# Designing a nanobody against Spore-associated protein A

The surface this nanobody covers on Spore-associated protein A, from Streptomycetaceae, consists mostly of beta strands, with a few loop residues. It mixes nonpolar side chains with polar and charged ones.

Target sequence: MTAGLLFVSASAAGAVGYGLCGSGHQLVDSAPIGSLGTAYLTWNAKAGTNCVVVVRKEPGAAVSMNAMIGRDDGVQDVDSGYYTSYAGPVFVNGRGSCIDWGGVIQNQEVNRWNSHCG

Starting nanobody (VHH, 122 residues): QVQLVETGGGLVQPGGSLRLSCTASGFSVSDSTLYWVRQAPGKGLEWLSGIIGGGRFKSYARSVKGRFTISRDNAKNTLYLQMNSLQPDDTAVYFCVKLGLDDSGEPGPNYWGQGTQVTVSS

In silico complex, binder last:
């Protein structure tokens, strides 16, 4: 029985990408940034931290990228710059809080507001 | 039509301050992701600061964090960069940049102003 290796999906690349949040962080959401990549939101129950990493679908020449995460009380972490593959990881203590999060790649942006409260 | 016009550059002594303005037309700064970027002589572009997510997030490059402050005045449709503790290495042309998403979320080119020269000389 031959399992065709017919899909190497953006999820597989994203799974490697959000591993940058570190051990103990589990994927809890993702949001596409147009056609250019994905913002991943993770959670570490032991640490009480949420983490975002923004990963390009296609690594290449450095382009403008941002990874953003924040709480309703104004605490935030943002990684911004010209990057070839990813922005982040960025972290906040998210226990008991709603999270604003998202990312930017070149001219594409995604934002999620008031999410994952708990 | 989208336009961005930077003003406020000039000659300043080391340790001095300048406030740059970027007056926008053809779009609202309150709803936009906007950046400041500079280019020093003979160097590539350097991303400096941004207002992102409709103003929810502000970010700064390590080289300017603590010295530069991004802000906006939505009533004047203007983005600002307050630059303190300027040093000769801050000499560059400074540009404001708007992300080029259309209303349907389709990608388009980013929009750039013509730039304003900042010169820090001792």
């Amino acid at each position: 029985m031959t399992a065709g290796l017919l899909f190497v999906s953006a999820s597989a690349a994203g799974a490697v990408g959000y591993g940058l949040c570190g051990s103990g962080h589990q994927l809890v959401d993702s949001a596409p940034i147009g056609s250019l990549g994905t913002a991943y939101l993770t959670w570490n129950a032991k640490a009480g931290t949420n983490c975002v990493v923004v990963v390009r679908k296609e690594p290449g020449a450095a382009v403008s990228m941002n990874a953003m995460i924040g709480r309703d009380d104004g605490v935030q972490d943002v990684d911004s710059g010209y990057y070839t593959s990813y922005a982040g990881p960025v972290f906040v203590n998210g226990r008991g809080s709603c999270i604003d999060w998202g990312g930017v790649i070149q001219n594409q942006e995604v934002n999620r507001w008031n999410s994952h409260c708990g | 039509q989208v336009q961005l016009v930077e003003t406020g550059g000039g000659l300043v002594q080391p340790g001095g301050s300048l406030r740059l303005s970027c007056t926008a037309s053809g779009f609202s700064v309150s709803d936009s992701t906007l950046y400041w970027v500079r280019q020093a002589p003979g160097k590539g572009l350097e991303w400096l600061s941004g207002i992102i997510g409709g103003g929810r997030f502000k970010s700064y490059a390590r080289s300017v964090k603590g010295r530069f402050t991004i802000s906006r005045d939505n009533a004047k449709n203007t983005l600002y960069l307050q630059m303190n503790s300027l040093q000769p290495d801050d000499t560059a042309v400074y540009f404001c940049v708007k992300l080029g998403l259309d209303d349907s979320g389709e990608p388009g080119p980013n929009y750039w102003g013509q730039g304003t020269q900042v010169t820090v000389s001792s």

All structures and binding outcomes here are computed predictions, not laboratory measurements.

Numbering runs sequentially along each chain rather than following an antibody scheme, and CDR1 to CDR3 are the nanobody's variable loops. Each trial edits the best design so far, called the template. Edited positions always belong to the binder, and target residues are marked as such.

## Trial 1

What follows from D to N at position 31 and I to F at position 52? D31 in CDR1 has no stable contact, while I52 in CDR2 rests against target N66 and M68.

Result: Predicted binding is greatly reduced. N31 stays free and F52 keeps the same partners. The ring may be too bulky here, although the edits are not tested separately.

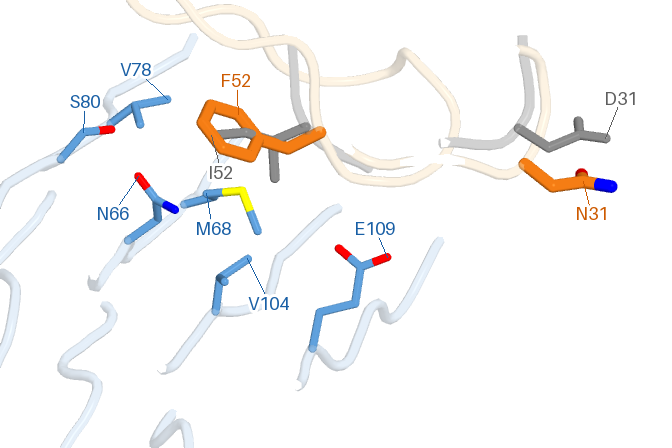
I52F and D31N near target N66 and M68, with old side chains gray, new ones orange and target residues blue. Each close-up shows one of several predicted models, with close polar atoms joined by dashes; the description keeps to bonds found in a majority of the models.

## Trial 2

How do L to S at position 101 and P to T at position 107 fare? Both original CDR3 residues lie against target Q108.

Result: The pair ranks higher and becomes the template. S101 still touches target Q108 and adds a backbone-to-backbone hydrogen bond with target N107, which binder N110 now also contacts. T107 only grazes the surface. Together, the edits may let CDR3 settle closer.

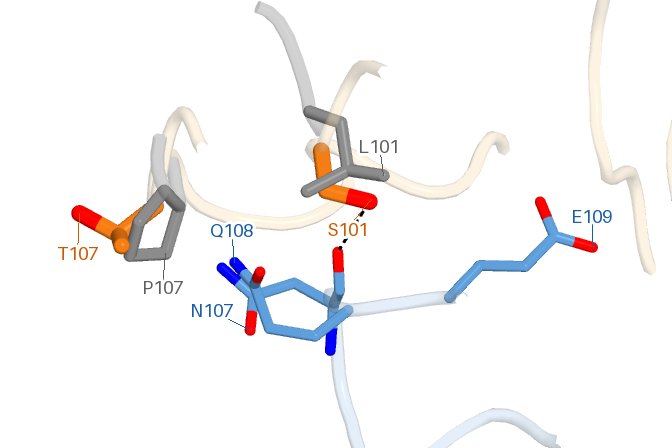
L101S and P107T beside target N107, Q108 and E109.

## Trial 3

What about F to Y at position 57 with G to V at position 100? F57 in CDR2 covers target M68, I69, Q76, V78 and D100, while G100 in CDR3 brushes target N107.

Result: The calculation strongly disfavors the pair. Y57 hydrogen-bonds to target D100 but leaves target I69 and V78, and V100 finds no lasting partner. Binder Y35 and I52 lose contact with target N66 and M68, respectively. The new bond may not repay the disturbed packing.

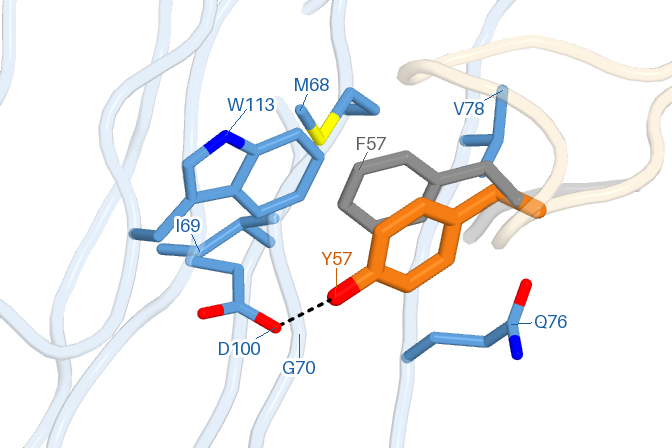
F57Y among target M68, Q76, V78 and D100.

## Trial 4

What does F to L at position 57 do alone? The original ring spans the patch around target M68 and V78.

Result: The edit ranks far lower, and the binder cannot be placed reliably. Leucine is also nonpolar, so the ring's broad, flat shape probably matters.

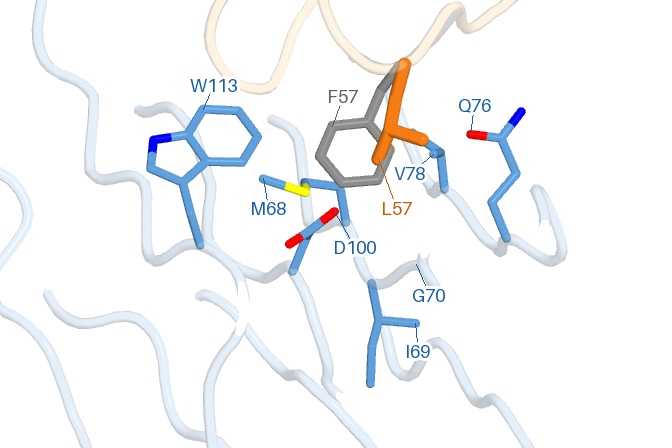
F57L among target M68, I69, Q76 and V78.

## Trial 5

How does CDR2 respond to I to S at position 52 and R to Y at position 56? I52 touches target N66 and M68, while R56 forms a salt bridge with target D100 and leans on target W113.

Result: The edits are expected to reduce affinity sharply. No dependable pose emerges. Losing nonpolar bulk, positive charge or both could be responsible.

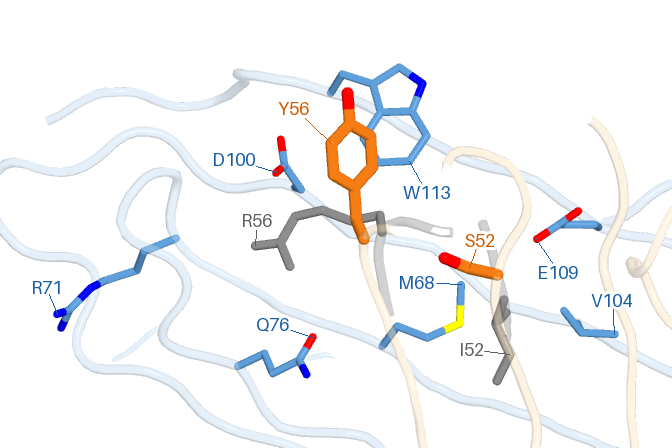
I52S and R56Y, overlaid on the earlier pose, near target M68, D100 and W113.

## Trial 6

What happens with T to N at position 33 and R to L at position 56? T33 in CDR1 hydrogen-bonds to target E109, and R56 meets target D100 and W113.

Result: The pair is predicted to be very harmful, leaving the pose uncertain. Leucine cannot form a salt bridge, but the asparagine may share the blame.

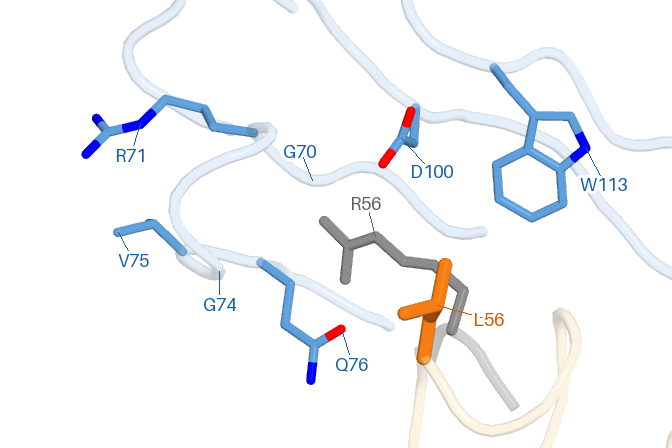
R56L, overlaid on the earlier pose, near target Q76, D100 and W113.

## Trial 7

What comes of Y to F at position 35 and S to G at position 59? Y35 in CDR1 hydrogen-bonds to target N66. S59 in CDR2 hydrogen-bonds to target S80 and touches target V78.

Result: Predicted binding is reduced. Both new residues only skim the target. Each edit removes a hydroxyl, suggesting that at least one of these polar links is useful.

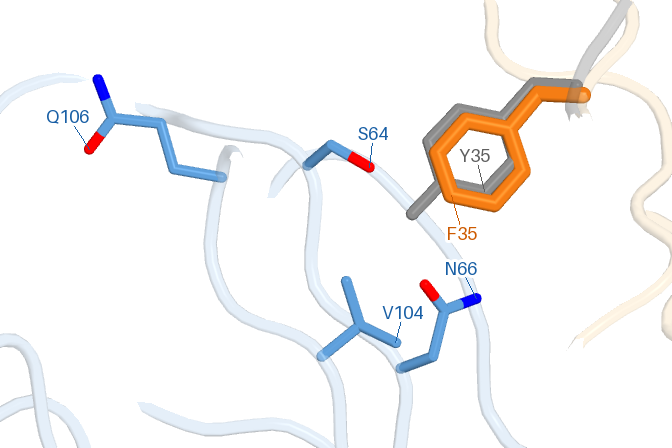
Y35F beside target S64, N66 and V104.

## Trial 8

How do G to D at position 53 and E to D at position 106 fare? The backbone of G53 in CDR2 hydrogen-bonds to target E109, while E106 in CDR3 has no regular partner.

Result: The design ranks far lower and has no trustworthy pose. A plausible cause is that D53 brings bulk and negative charge next to the acidic target E109.

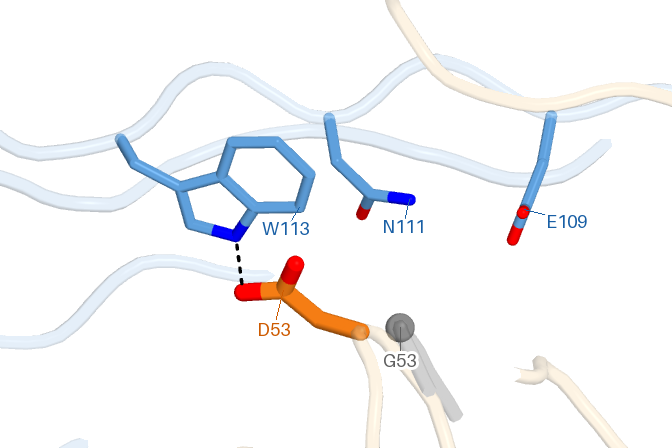
G53D near target E109, N111 and W113.

## Trial 9

What is the effect of T to L at position 107? This CDR3 threonine makes only glancing contact with target N107 and Q108.

Result: The edit is strongly disfavored by the calculation, and the binder's placement becomes unclear. The faint original contacts do not explain so large an effect.

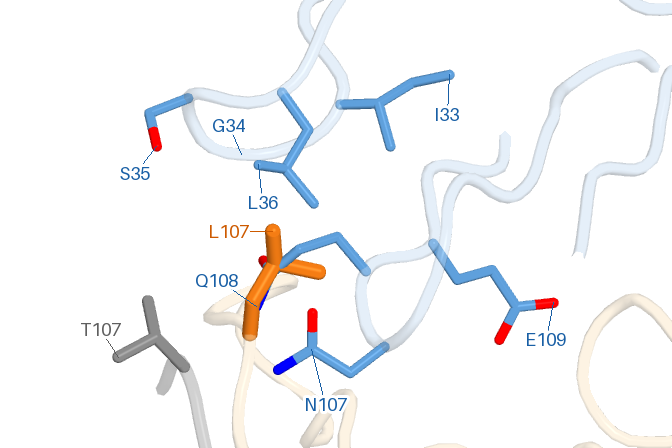
T107L, overlaid on the earlier pose, near target N107, Q108 and E109.

## Trial 10

What does E to Q at position 106 change? This CDR3 glutamate has no persistent contact with the target.

Result: Predicted binding is essentially unchanged, and the template keeps E106. The glutamine is equally unengaged, so this charge probably matters little.

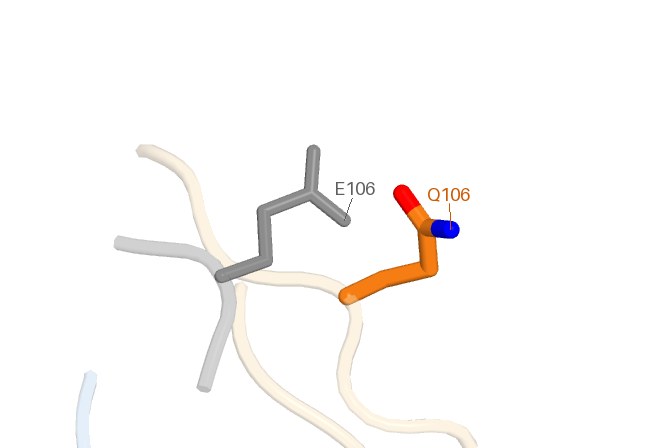
E106Q, with the old binder overlaid on the new pose and no target residue close enough to draw.

## Trial 11

What about R to K at position 56 with F to L at position 57? R56 pairs with target D100 and touches target W113, while F57 covers the patch around target M68.

Result: Affinity is expected to fall steeply, and no reliable pose is found. L57 does this alone in trial 4, so the lysine cannot be judged.

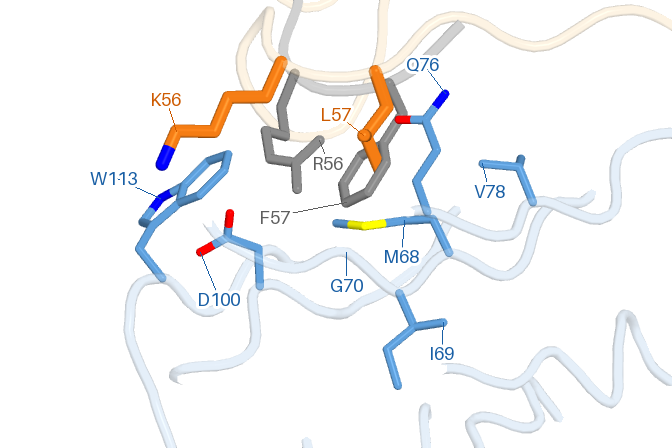
R56K and F57L near target M68, D100 and W113.

## Trial 12

How does I to V at position 52 fare? The isoleucine sits against target N66 and M68.

Result: The edit ranks far lower, with no well-defined pose. Valine is just one carbon smaller, which suggests that this site needs a close fit.

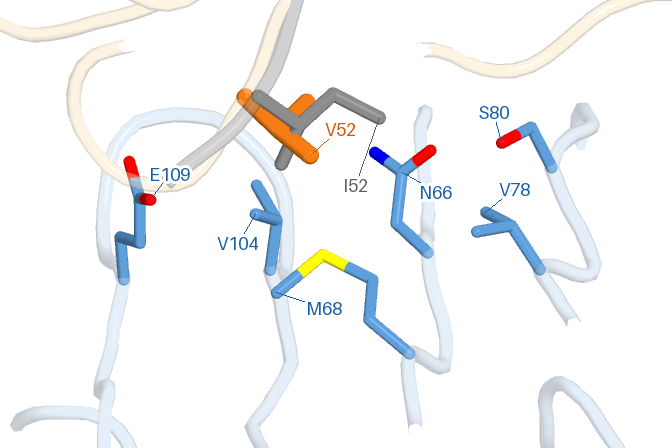
I52V near target N66, M68 and V104.

## Trial 13

What follows from I to Q at position 52 and T to S at position 107? I52 contacts target N66 and M68, and T107 grazes target N107 and Q108.

Result: Predicted binding is much reduced. Q52 hydrogen-bonds to target N66, and S107 to target Q108. However, binder Y35, G53 and S59 lose their bonds to target N66, E109 and S80. The new polar links seem to come at the expense of existing ones.

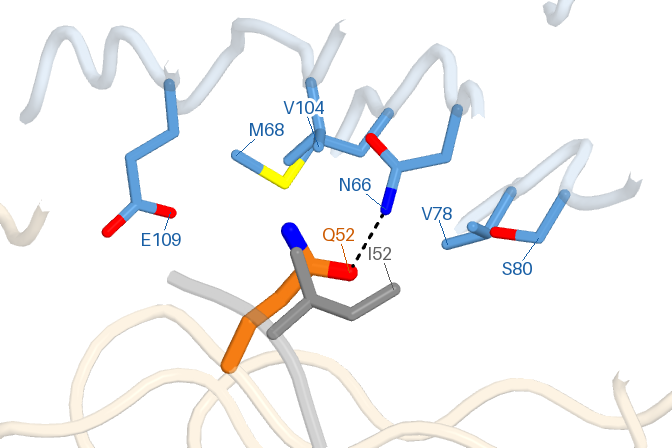
I52Q near target N66, M68, S80 and E109.

## Trial 14

What happens with F to M at position 57 and K to Y at position 58? F57 covers the patch around target M68, while its CDR2 neighbor K58 brushes target Q76 and V78.

Result: The pair ranks lower. M57 keeps the ring's partners, and the Y58 backbone bonds to target Q76. Binder Y35 switches from target N66 to S64, and binder G53 loses target E109. These rearrangements may outweigh the gains.

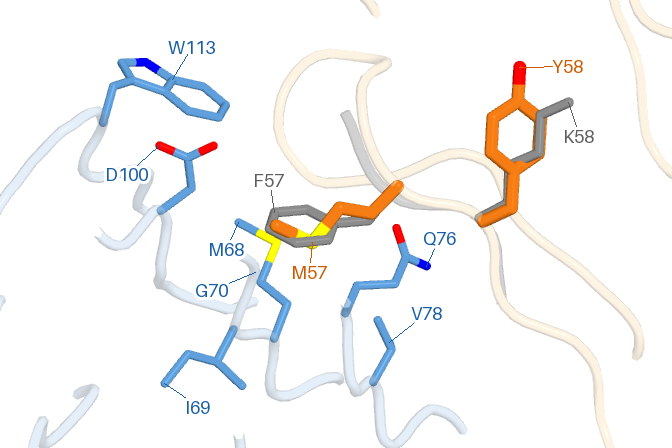
F57M and K58Y near target M68, Q76 and V78.

## Trial 15

What does T to S at position 33 do? This CDR1 threonine hydrogen-bonds to target E109.

Result: The edit is expected to enhance affinity and joins the template. S33 keeps the bond while the pose shifts. Framework residue W47 trades packing against target S80 and Y82 for target S64 and N107, and its backbone bonds to target Y82. Binder F57 leaves target D100. Removing a methyl group may allow this reseating.

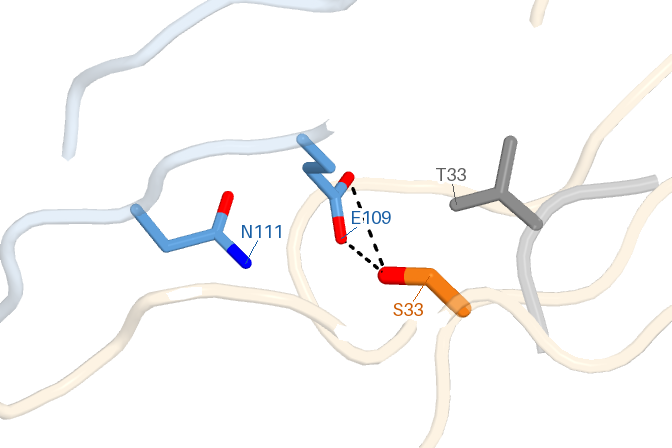
T33S beside target E109 and N111.

## Trial 16

How does CDR3 respond to G to N at position 100 and D to P at position 102? G100 now lightly touches target E109. D102 pairs its backbone with those of target E109 and N111, and forms a salt bridge with target R112.

Result: The calculation disfavors the pair. N100 gains backbone bonds to target N107 and E109, but P102 makes only faint contact, and binder D103 takes over the salt bridge. Proline lacks both a backbone NH and a charge, which may explain the loss.

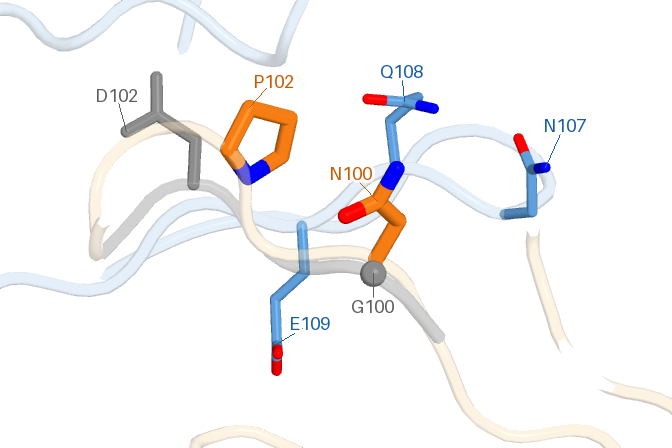
G100N and D102P near target N107, Q108 and E109, with the old binder overlaid on the new pose.

## Trial 17

What comes of S to R at position 59 and N to E at position 110? S59 now hydrogen-bonds to target N66 and S80, and N110 in CDR3 to the backbone of target N107.

Result: The edits are predicted to be very harmful, and the pose is unresolved. Arginine may be too large for the serine's site, though its effect is not isolated.

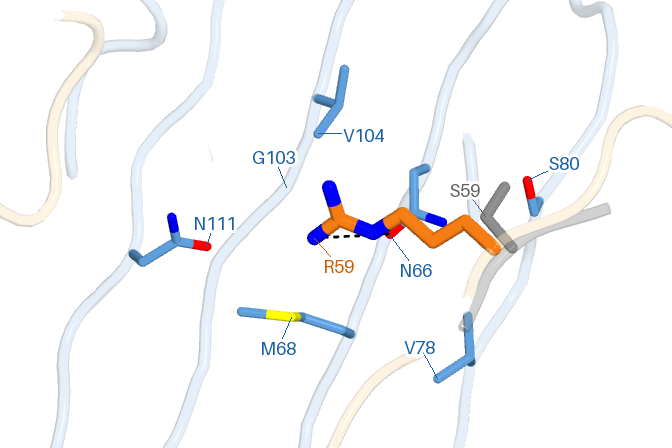
S59R near target N66, V78 and S80.

## Trial 18

What is the effect of G to R at position 100? The glycine just reaches target E109.

Result: Predicted binding drops sharply. R100 finds no stable partner, and binder S101 and D102 lose their hydrogen bonds to target E109. In this sequence, the arginine appears to unsettle CDR3.

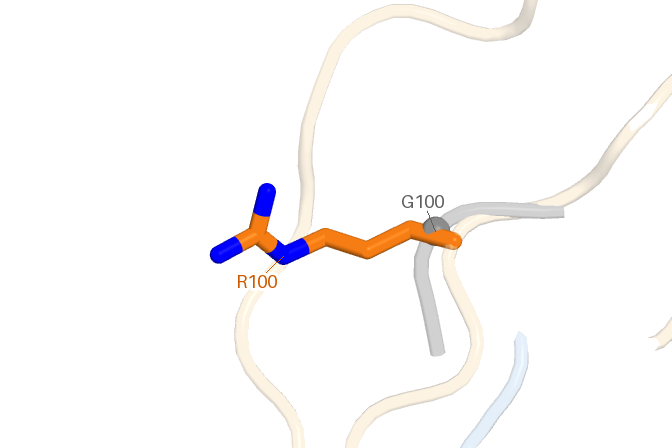
G100R, with no target residue close enough to draw.

## Trial 19

What about G to R at position 100 together with N to E at position 110? G100 grazes target E109, and N110 bonds to the backbone of target N107.

Result: Predicted binding is improved, and the pair enters the template. R100 forms backbone-to-backbone bonds with target N107 and E109 and rests on target Q108. E110 hydrogen-bonds to target N107, and binder L99 gains contact with target V104, although binder D103 approaches the like-charged target E109. Only E110 distinguishes this design from trial 18, so it seems to accommodate the arginine, perhaps by balancing its charge.

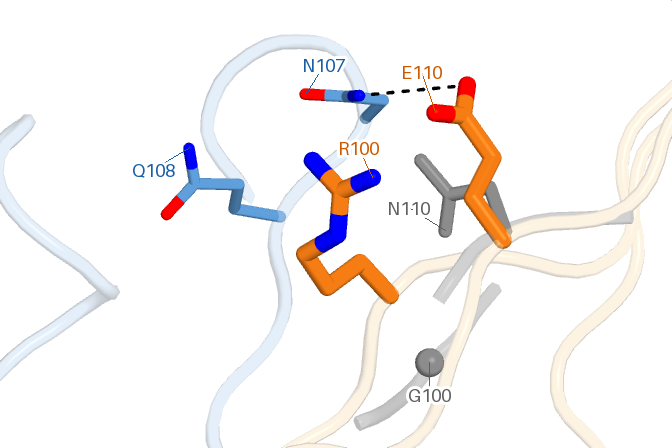
G100R and N110E beside target N107 and Q108.

## The overall best design

The design from trial 19 ranks far higher than the start in predicted binding. It carries T33S, G100R, L101S, P107T and N110E.

Final sequence: QVQLVETGGGLVQPGGSLRLSCTASGFSVSDSSLYWVRQAPGKGLEWLSGIIGGGRFKSYARSVKGRFTISRDNAKNTLYLQMNSLQPDDTAVYFCVKLRSDDSGETGPEYWGQGTQVTVSS

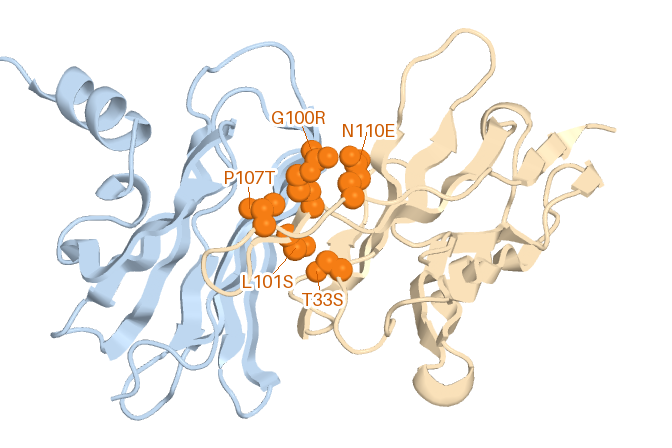
The final complex, with the target pale blue, the binder pale orange and side chains that differ from the start as orange spheres.

## What this target wants from a binder

In CDR2, the predictions favor closely fitted nonpolar side chains over target M68: isoleucine at 52 and phenylalanine at 57. Even the conservative valine and leucine, respectively, are strongly disfavored. Beside them, binder R56 supplies a positive charge for target D100, while framework W47 adds packing elsewhere.

The favored designs also keep hydroxyls at 33, 35 and 59 for target E109, N66 and S80, with serine preferred to threonine at 33. Glycine at 53 offers its backbone to target E109.

In CDR3, the predictions favor backbone pairing along target N107 to N111, with serine at 101, an aspartate at 102 facing target R112, and arginine at 100 accompanied by glutamate at 110. They argue against that arginine alone and against leucine at 107. Less certainly, because the evidence comes from paired edits, they also argue against aspartate at 53, arginine at 59, proline at 102 and new hydrogen bonds gained at the cost of established contacts.